A tyrosine in a loop near the amino terminus marked the binding site on the target, archaeal ribonuclease P protein component 1. Beside it lay strands bearing hydrophobic and charged side chains, and a short helix near the carboxyl terminus. A 77-residue minibinder met this surface with its first and third helices. All structures and binding outcomes came from computation, not from measurement.

Target: MKKRDILKYEFIGIKVEVVDAKNKANIGIEGKVVDETKNTFVIETEKGKKRVIKQNAVFEFRFGKQRVRIDGKLLVGRPEERLKREIKNG

Starting binder: GLSVEEQERRVYDAVQAIFHEEHMRYLKGIKATDKRLNKSVRKFKKLIKKYRSKKVRKLIRKYMKRFIKFYKALLAQ

Folding the sequences together gives this model.
Amino acid sequence: MKKRDILKYEFIGIKVEVVDAKNKANIGIEGKVVDETKNTFVIETEKGKKRVIKQNAVFEFRFGKQRVRIDGKLLVGRPEERLKREIKNG
Amino acid sequence: GLSVEEQERRVYDAVQAIFHEEHMRYLKGIKATDKRLNKSVRKFKKLIKKYRSKKVRKLIRKYMKRFIKFYKALLAQ
């Protein structure tokens, strides 16, 4: 899966790791995405659910055998909004 | 019986599968249809019937509403 395809993806249930963040305590948070708002992901971890602000972090998503790193600034918006944004620009 | 936490975990996986199938069809250029939307909504309704927990049923309904918004964006293509 290419980086551009991820910008339009629905992440519920996808494996994720926070690989960089403004709040250094958030680095290493990993689990599954269980909710998404315009500006946040909620990640279910072994220690519970963690809310991470998209624009303050870099995420690594696992799509099958692939790992893709994405700056969270690119993921602002809900999937339906990101899909609509692509239509307008394309 | 399963704990609520285990039920939620199974719900996340089931919901992801429904979204992923339609997202992959979109990326392959397959046109969205009302028939496919209705099929997916039936999958969510069937999933709701598998659980007695009000919390878990509410969670599935939340995801169904999000799926409908997502799919309507595909229909507008």

Each round compared one change with the working design, the best binder up to that point.

## Round 1: F70→Y

Binder F70, in helix 3, rested against target L83. When F70→Y was modeled, the stability of the complex was essentially unaffected, and the change was not kept. Tyrosine retained L83 and reached target P79, while binder Q16 and H23 gained hydrogen bonds to target Y9 and the D5 backbone, respectively. These additions brought no clear benefit.

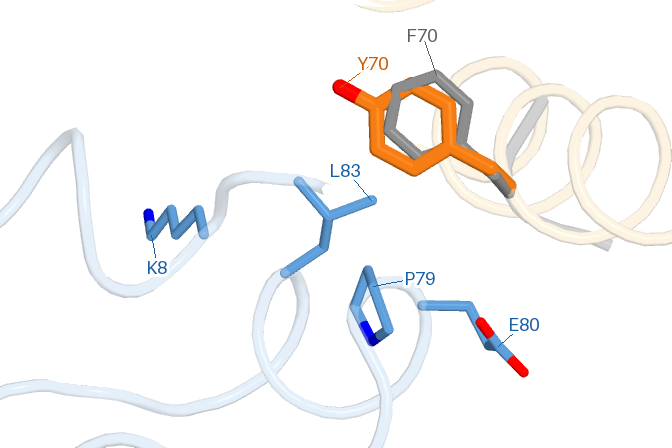
F70→Y is shown with the old side chain in gray, the new one in orange, and target K8, P79, E80 and L83 in blue. Each close-up shows one of several predicted models, with close polar atoms joined by dashes; a bond that most other predictions lack is treated as absent in the text.

## Round 2: R66→P

Binder R66, in helix 3, formed salt bridges with target E10 and D35 and a hydrogen bond to the E36 backbone, although it lay near the like-charged R78. The R66→P variant was predicted to bind far less tightly than the working design and was discarded. It could not be placed reliably. Proline probably both removed the charge pairing and disturbed the helix.

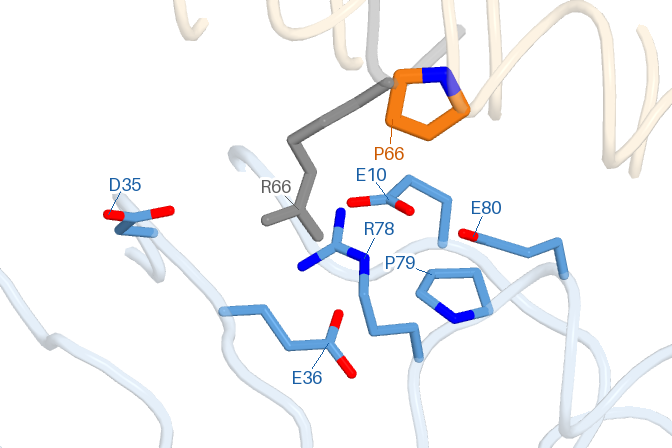
R66→P is shown with target E10, D35, E36 and R78.

## Round 3: Y63→H

Binder Y63, in helix 3, lay against target I12 and hydrogen-bonded to the V34 backbone. Once Y63→H was introduced, the predicted interaction weakened, so tyrosine stayed. The variant's position was uncertain, but histidine may have been too short and polar to serve both partners.

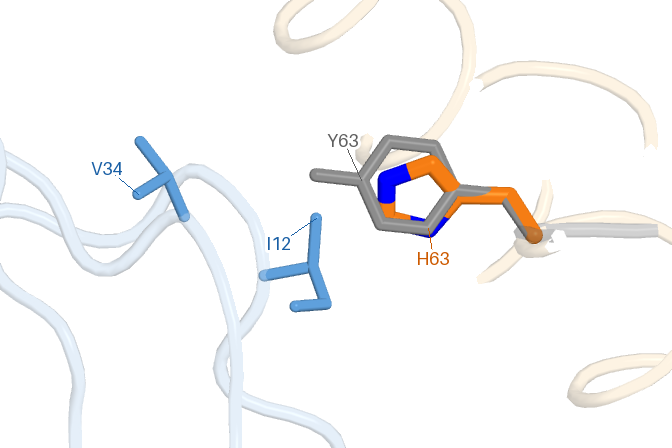
Y63→H is overlaid on the earlier design's pose, beside target I12 and V34.

## Round 4: Y12→R

Binder Y12, in helix 1, contacted target V34. If tested, Y12→R was expected to come out about level with the working design, and it was not adopted. Arginine kept the V34 contact and formed a salt bridge with target E44, but also approached the positive K49. Attraction and repulsion may have canceled.

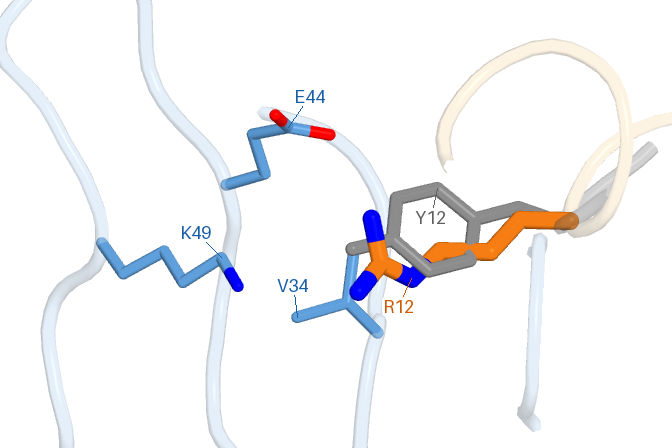
Y12→R is shown with target V34, E44 and K49.

## Round 5: F70→K

This change put a charged chain in place of the binder ring that touched target L83. When F70→K was modeled, the complex was greatly destabilized, and phenylalanine was retained. No dependable binding arrangement emerged. A flexible lysine was probably a poor substitute for a broad ring against leucine.

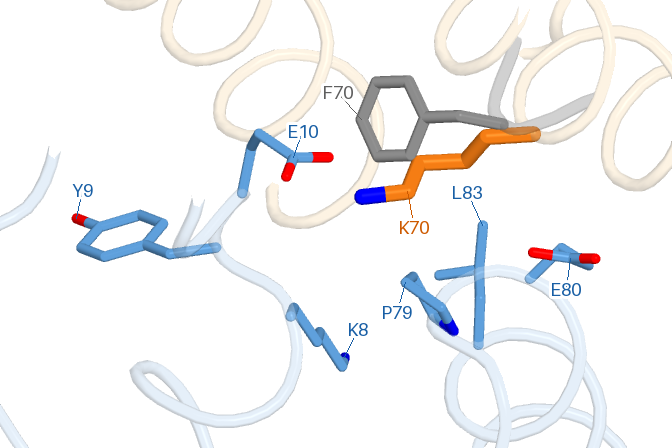
F70→K is shown with target K8, Y9, E10, P79, E80 and L83.

## Round 6: L74→N

Binder L74, late in helix 3, also touched target L83. The L74→N variant was predicted to bind about as tightly as the working design and was set aside. Asparagine still met L83, binder K69 gained a salt bridge with target E80, and binder F70 reached target P79. Position 74 apparently did not require a hydrophobic side chain.

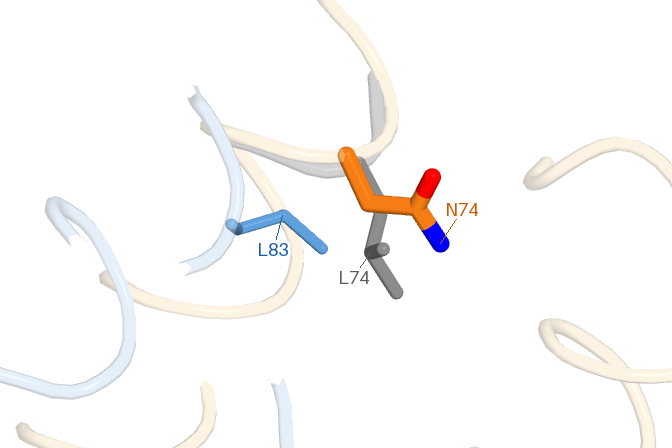
L74→N is shown with target L83.

## Round 7: H20→Y

Binder H20, in helix 1, leaned on target Y9 and hydrogen-bonded to it. Once H20→Y was introduced, the predicted interaction persisted largely unaltered, and histidine stayed. The new tyrosine only grazed target Y9, I14, F63 and G64. Binder H23, however, gained packing and a backbone hydrogen bond at target E10, and binder F70 reached target P79, which may have offset the loss.

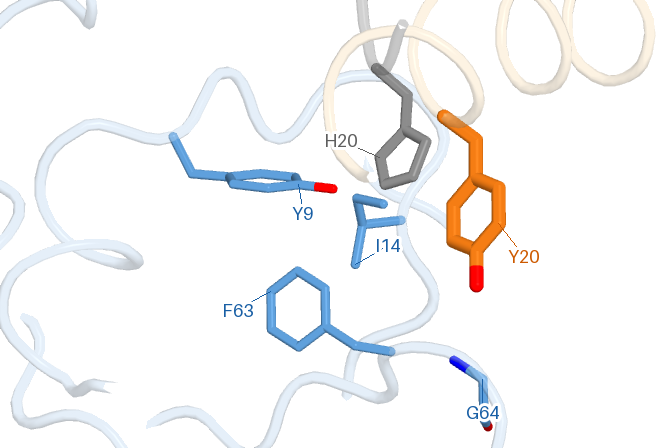
H20→Y is shown with target Y9, I14, F63 and G64.

## Round 8: V15→P

Binder V15, in helix 1, only brushed target I12. In a test, V15→P was expected to finish roughly even with the working design, and it was not carried forward. Proline made no lasting target contact, while binder Q16 and H23 gained hydrogen bonds to target Y9 and the K8 backbone, respectively. The contacts did not explain why a helix-breaking residue was tolerated.

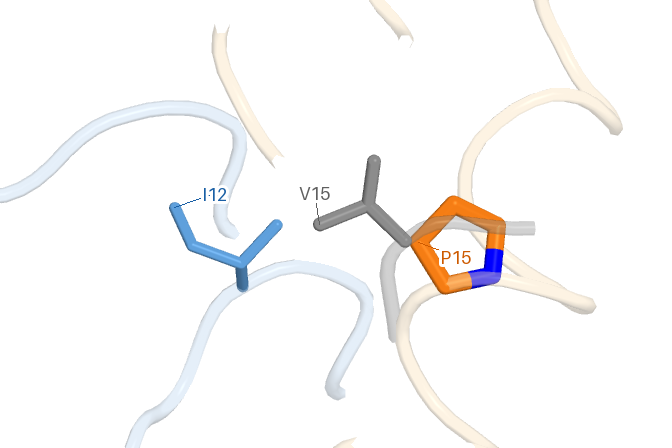
V15→P is shown with target I12.

## Round 9: R66→H

This change shortened the binder side chain that paired with target E10 and D35. When R66→H was modeled, the complex was destabilized, so arginine remained. The variant had no well-defined placement. Histidine is mostly uncharged and fits a helix better than proline, suggesting that arginine's charge and reach mattered in themselves.

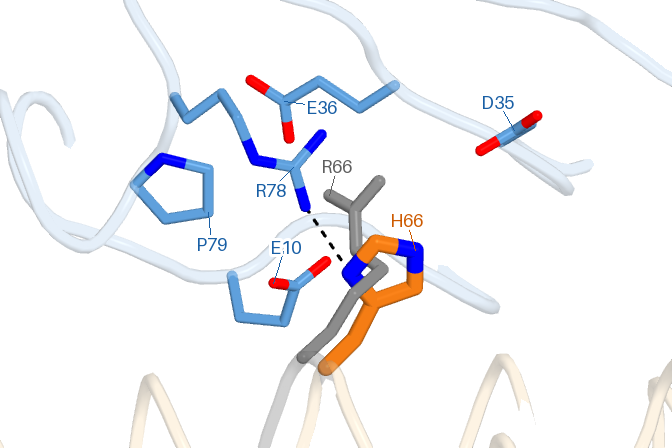
R66→H is shown with target E10, D35, E36 and R78.

## Round 10: Y63→M

Here a flexible hydrophobic chain replaced the binder tyrosine that engaged target I12 and the V34 backbone. The Y63→M variant was predicted to bind less tightly than the working design and was dropped. Its docking was unresolved. Together with the histidine result, this suggested a need for both tyrosine's ring and its hydroxyl.

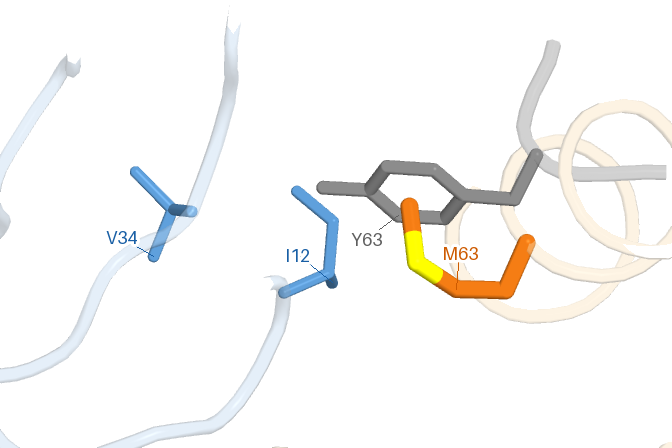
Y63→M is shown with target I12 and V34.

## Round 11: H23→F

Binder H23, in helix 1, sat against target Y9. Once H23→F was introduced, the predicted interaction strengthened greatly, and the variant became the working design. Phenylalanine packed against target M1, D5, K8 and Y9, while binder Q16 and Y26 gained hydrogen bonds to target Y9 and K8, respectively. The larger, nonpolar ring probably fitted the tyrosine and the carbon portions of its neighbors more closely.

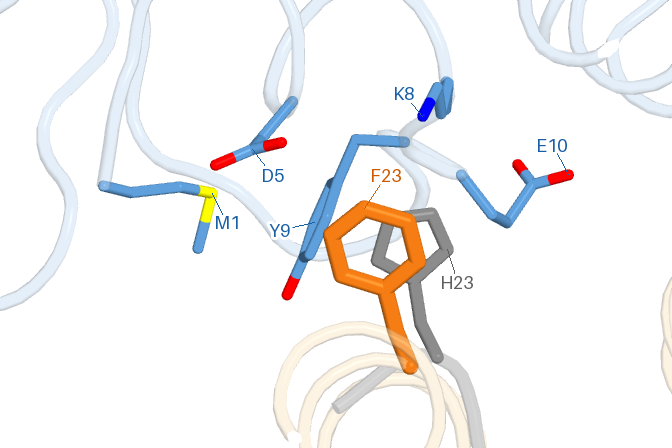
H23→F is shown with target M1, D5, K8, Y9 and E10.

## Round 12: F70→A

This change trimmed the binder ring facing target L83 to a methyl group. If tested, F70→A was expected to fall far behind the working design, and it was rejected. No trustworthy pose was obtained. Since alanine adds no charge, loss of the ring itself probably contributed to the lysine result as well.

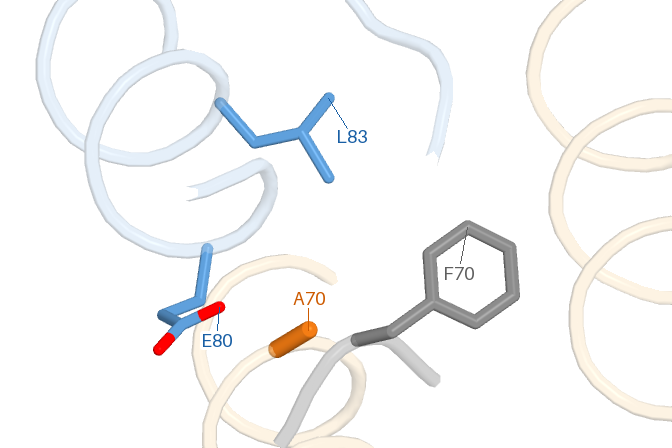
F70→A is shown with target E80 and L83.

## Round 13: E21→K

Binder E21, in helix 1, had no persistent contact with the target. When E21→K was modeled, the complex was stabilized, and the change joined F23 in the working design. Lysine made no persistent contact either, so the contacts left the gain unexplained. Longer-range electrostatics or an effect on the binder's own helix remained possible.

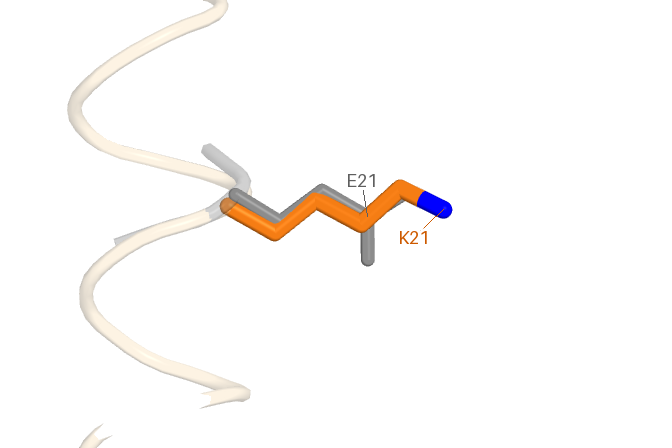
E21→K is shown with no target residue near enough to draw.

## Round 14: R52→K

Binder R52 lay in a loop and did not steadily touch the target. The R52→K variant was predicted to bind about as tightly as the working design, which kept its arginine. Lysine also stayed clear of the target, and preserving the charge at such a position probably altered little.

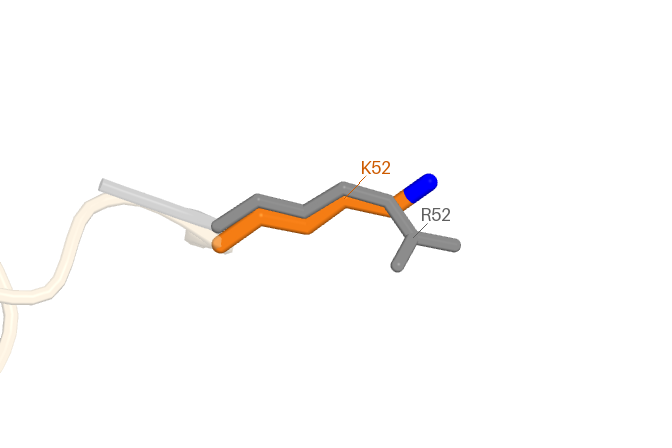
R52→K is shown without target residues, as none lay close enough.

## Round 15: A73→R

Binder A73, in helix 3, sat against target E80. Once A73→R was introduced, the predicted interaction weakened sharply, and alanine was kept. Arginine contacted target E80, L83 and K84 and formed a salt bridge with E81, but placed its charge near that of K84. Repulsion and crowding against the target helix probably outweighed the added contacts.

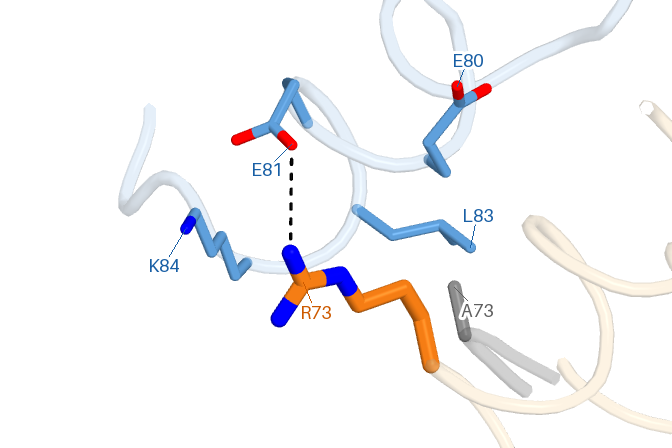
A73→R is shown with target E80, E81, L83 and K84.

## Round 16: D13→W

Binder D13, in helix 1, formed a salt bridge with target K32. In a test, D13→W was expected to trail the working design by a wide margin, so aspartate stayed. The variant could not be positioned with confidence. Tryptophan removed the charge and added bulk, and either could have been responsible.

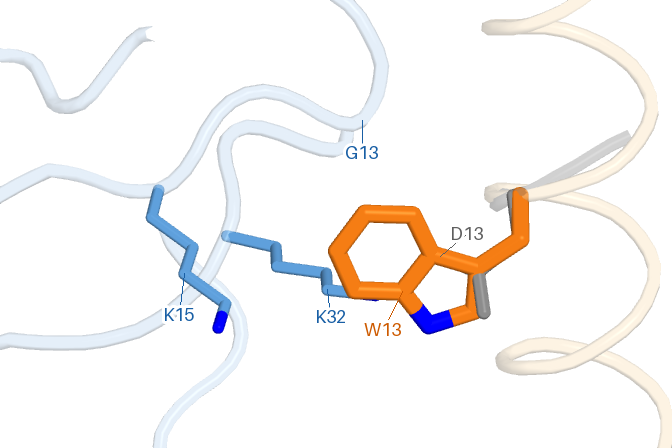
D13→W is overlaid on the earlier design's pose, beside target G13, K15 and K32.

## Round 17: F23→Q

Binder F23 nestled among target M1, D5, K8 and Y9. When F23→Q was modeled, the complex was strongly destabilized, and phenylalanine remained. Glutamine touched target Y9 and E10 and hydrogen-bonded to the E10 backbone, but no longer packed against M1, D5 or K8. Binder Q16 also lost its hydrogen bond to target Y9. As with histidine, a polar side chain apparently could not match the nonpolar ring.

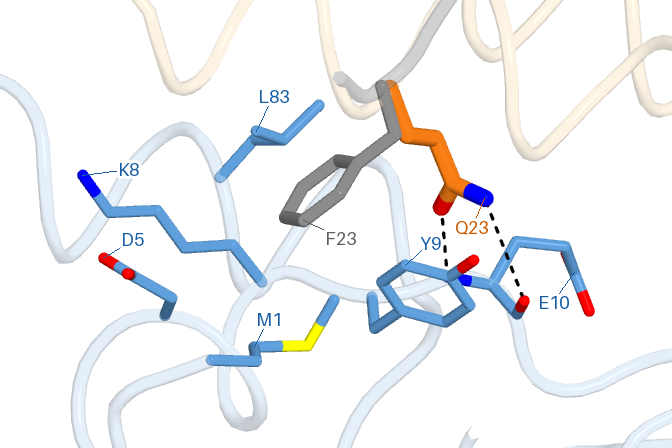
F23→Q is shown with target M1, D5, K8, Y9 and E10.

## Round 18: F70→Y

Binder F70 still rested on target L83, but the working design now carried K21 and F23. The F70→Y variant was predicted to bind more tightly than the working design and replaced it. Tyrosine packed against target E10, P79 and L83 and made a hydrogen bond to the K8 backbone that was absent in round 1. F23, which also touched target K8, may have helped align this bond, although its influence was not separated from that of K21.

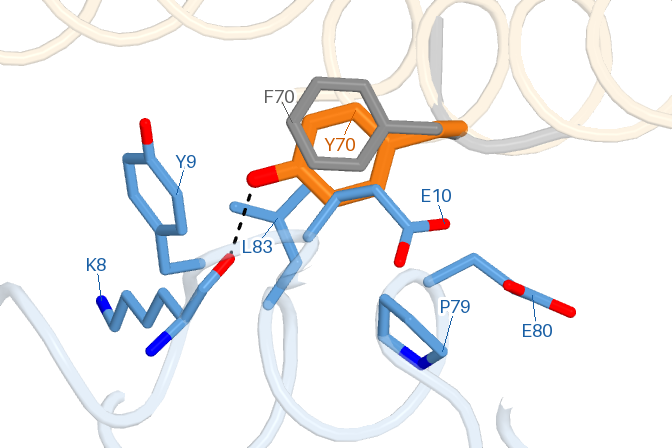
F70→Y is shown with target K8, Y9, E10, P79, E80 and L83.

## Resulting design and site preferences

The best design overall carried E21→K/H23→F/F70→Y. It had a confidently modeled interface and was predicted to bind far better than the starting binder.

Final binder: GLSVEEQERRVYDAVQAIFHKEFMRYLKGIKATDKRLNKSVRKFKKLIKKYRSKKVRKLIRKYMKRFIKYYKALLAQ

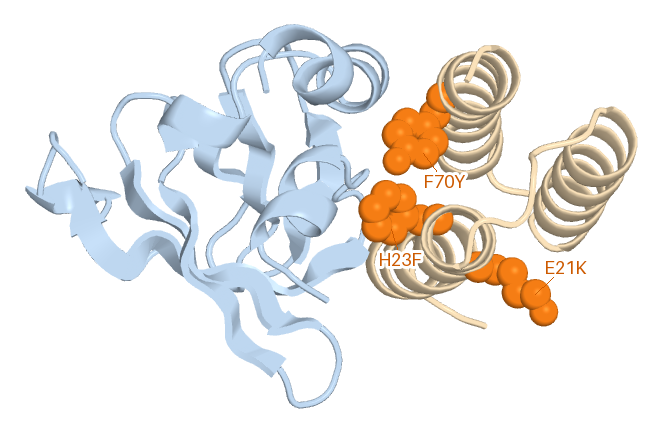
The whole final complex is shown with the target in pale blue, the binder in pale orange, and the side chains that differ from the start as orange spheres.

The predictions favored aromatic rings at three binder positions. Position 23 preferred phenylalanine against target M1, D5, K8 and Y9. Position 63 preferred tyrosine, covering target I12 and bonding to the V34 backbone. Position 70 called for a ring against target L83, with tyrosine gaining an advantage in the design carrying K21 and F23, where it reached the K8 backbone.

They also favored binder D13 opposite target K32, binder R66 opposite target D35, and the small A73 against the target helix. Lysine was preferred to glutamate at binder position 21, for no evident structural reason. Binder positions 12, 15, 20, 52 and 74 each tolerated the one substitution tried.

The models argued against polar residues at binder position 23, losing the tyrosine at 63 or the ring at 70, removing the charges at 13 and 66, and placing a long positive side chain at 73. An added salt bridge brought no predicted benefit where it also put the binder's charge beside a target lysine.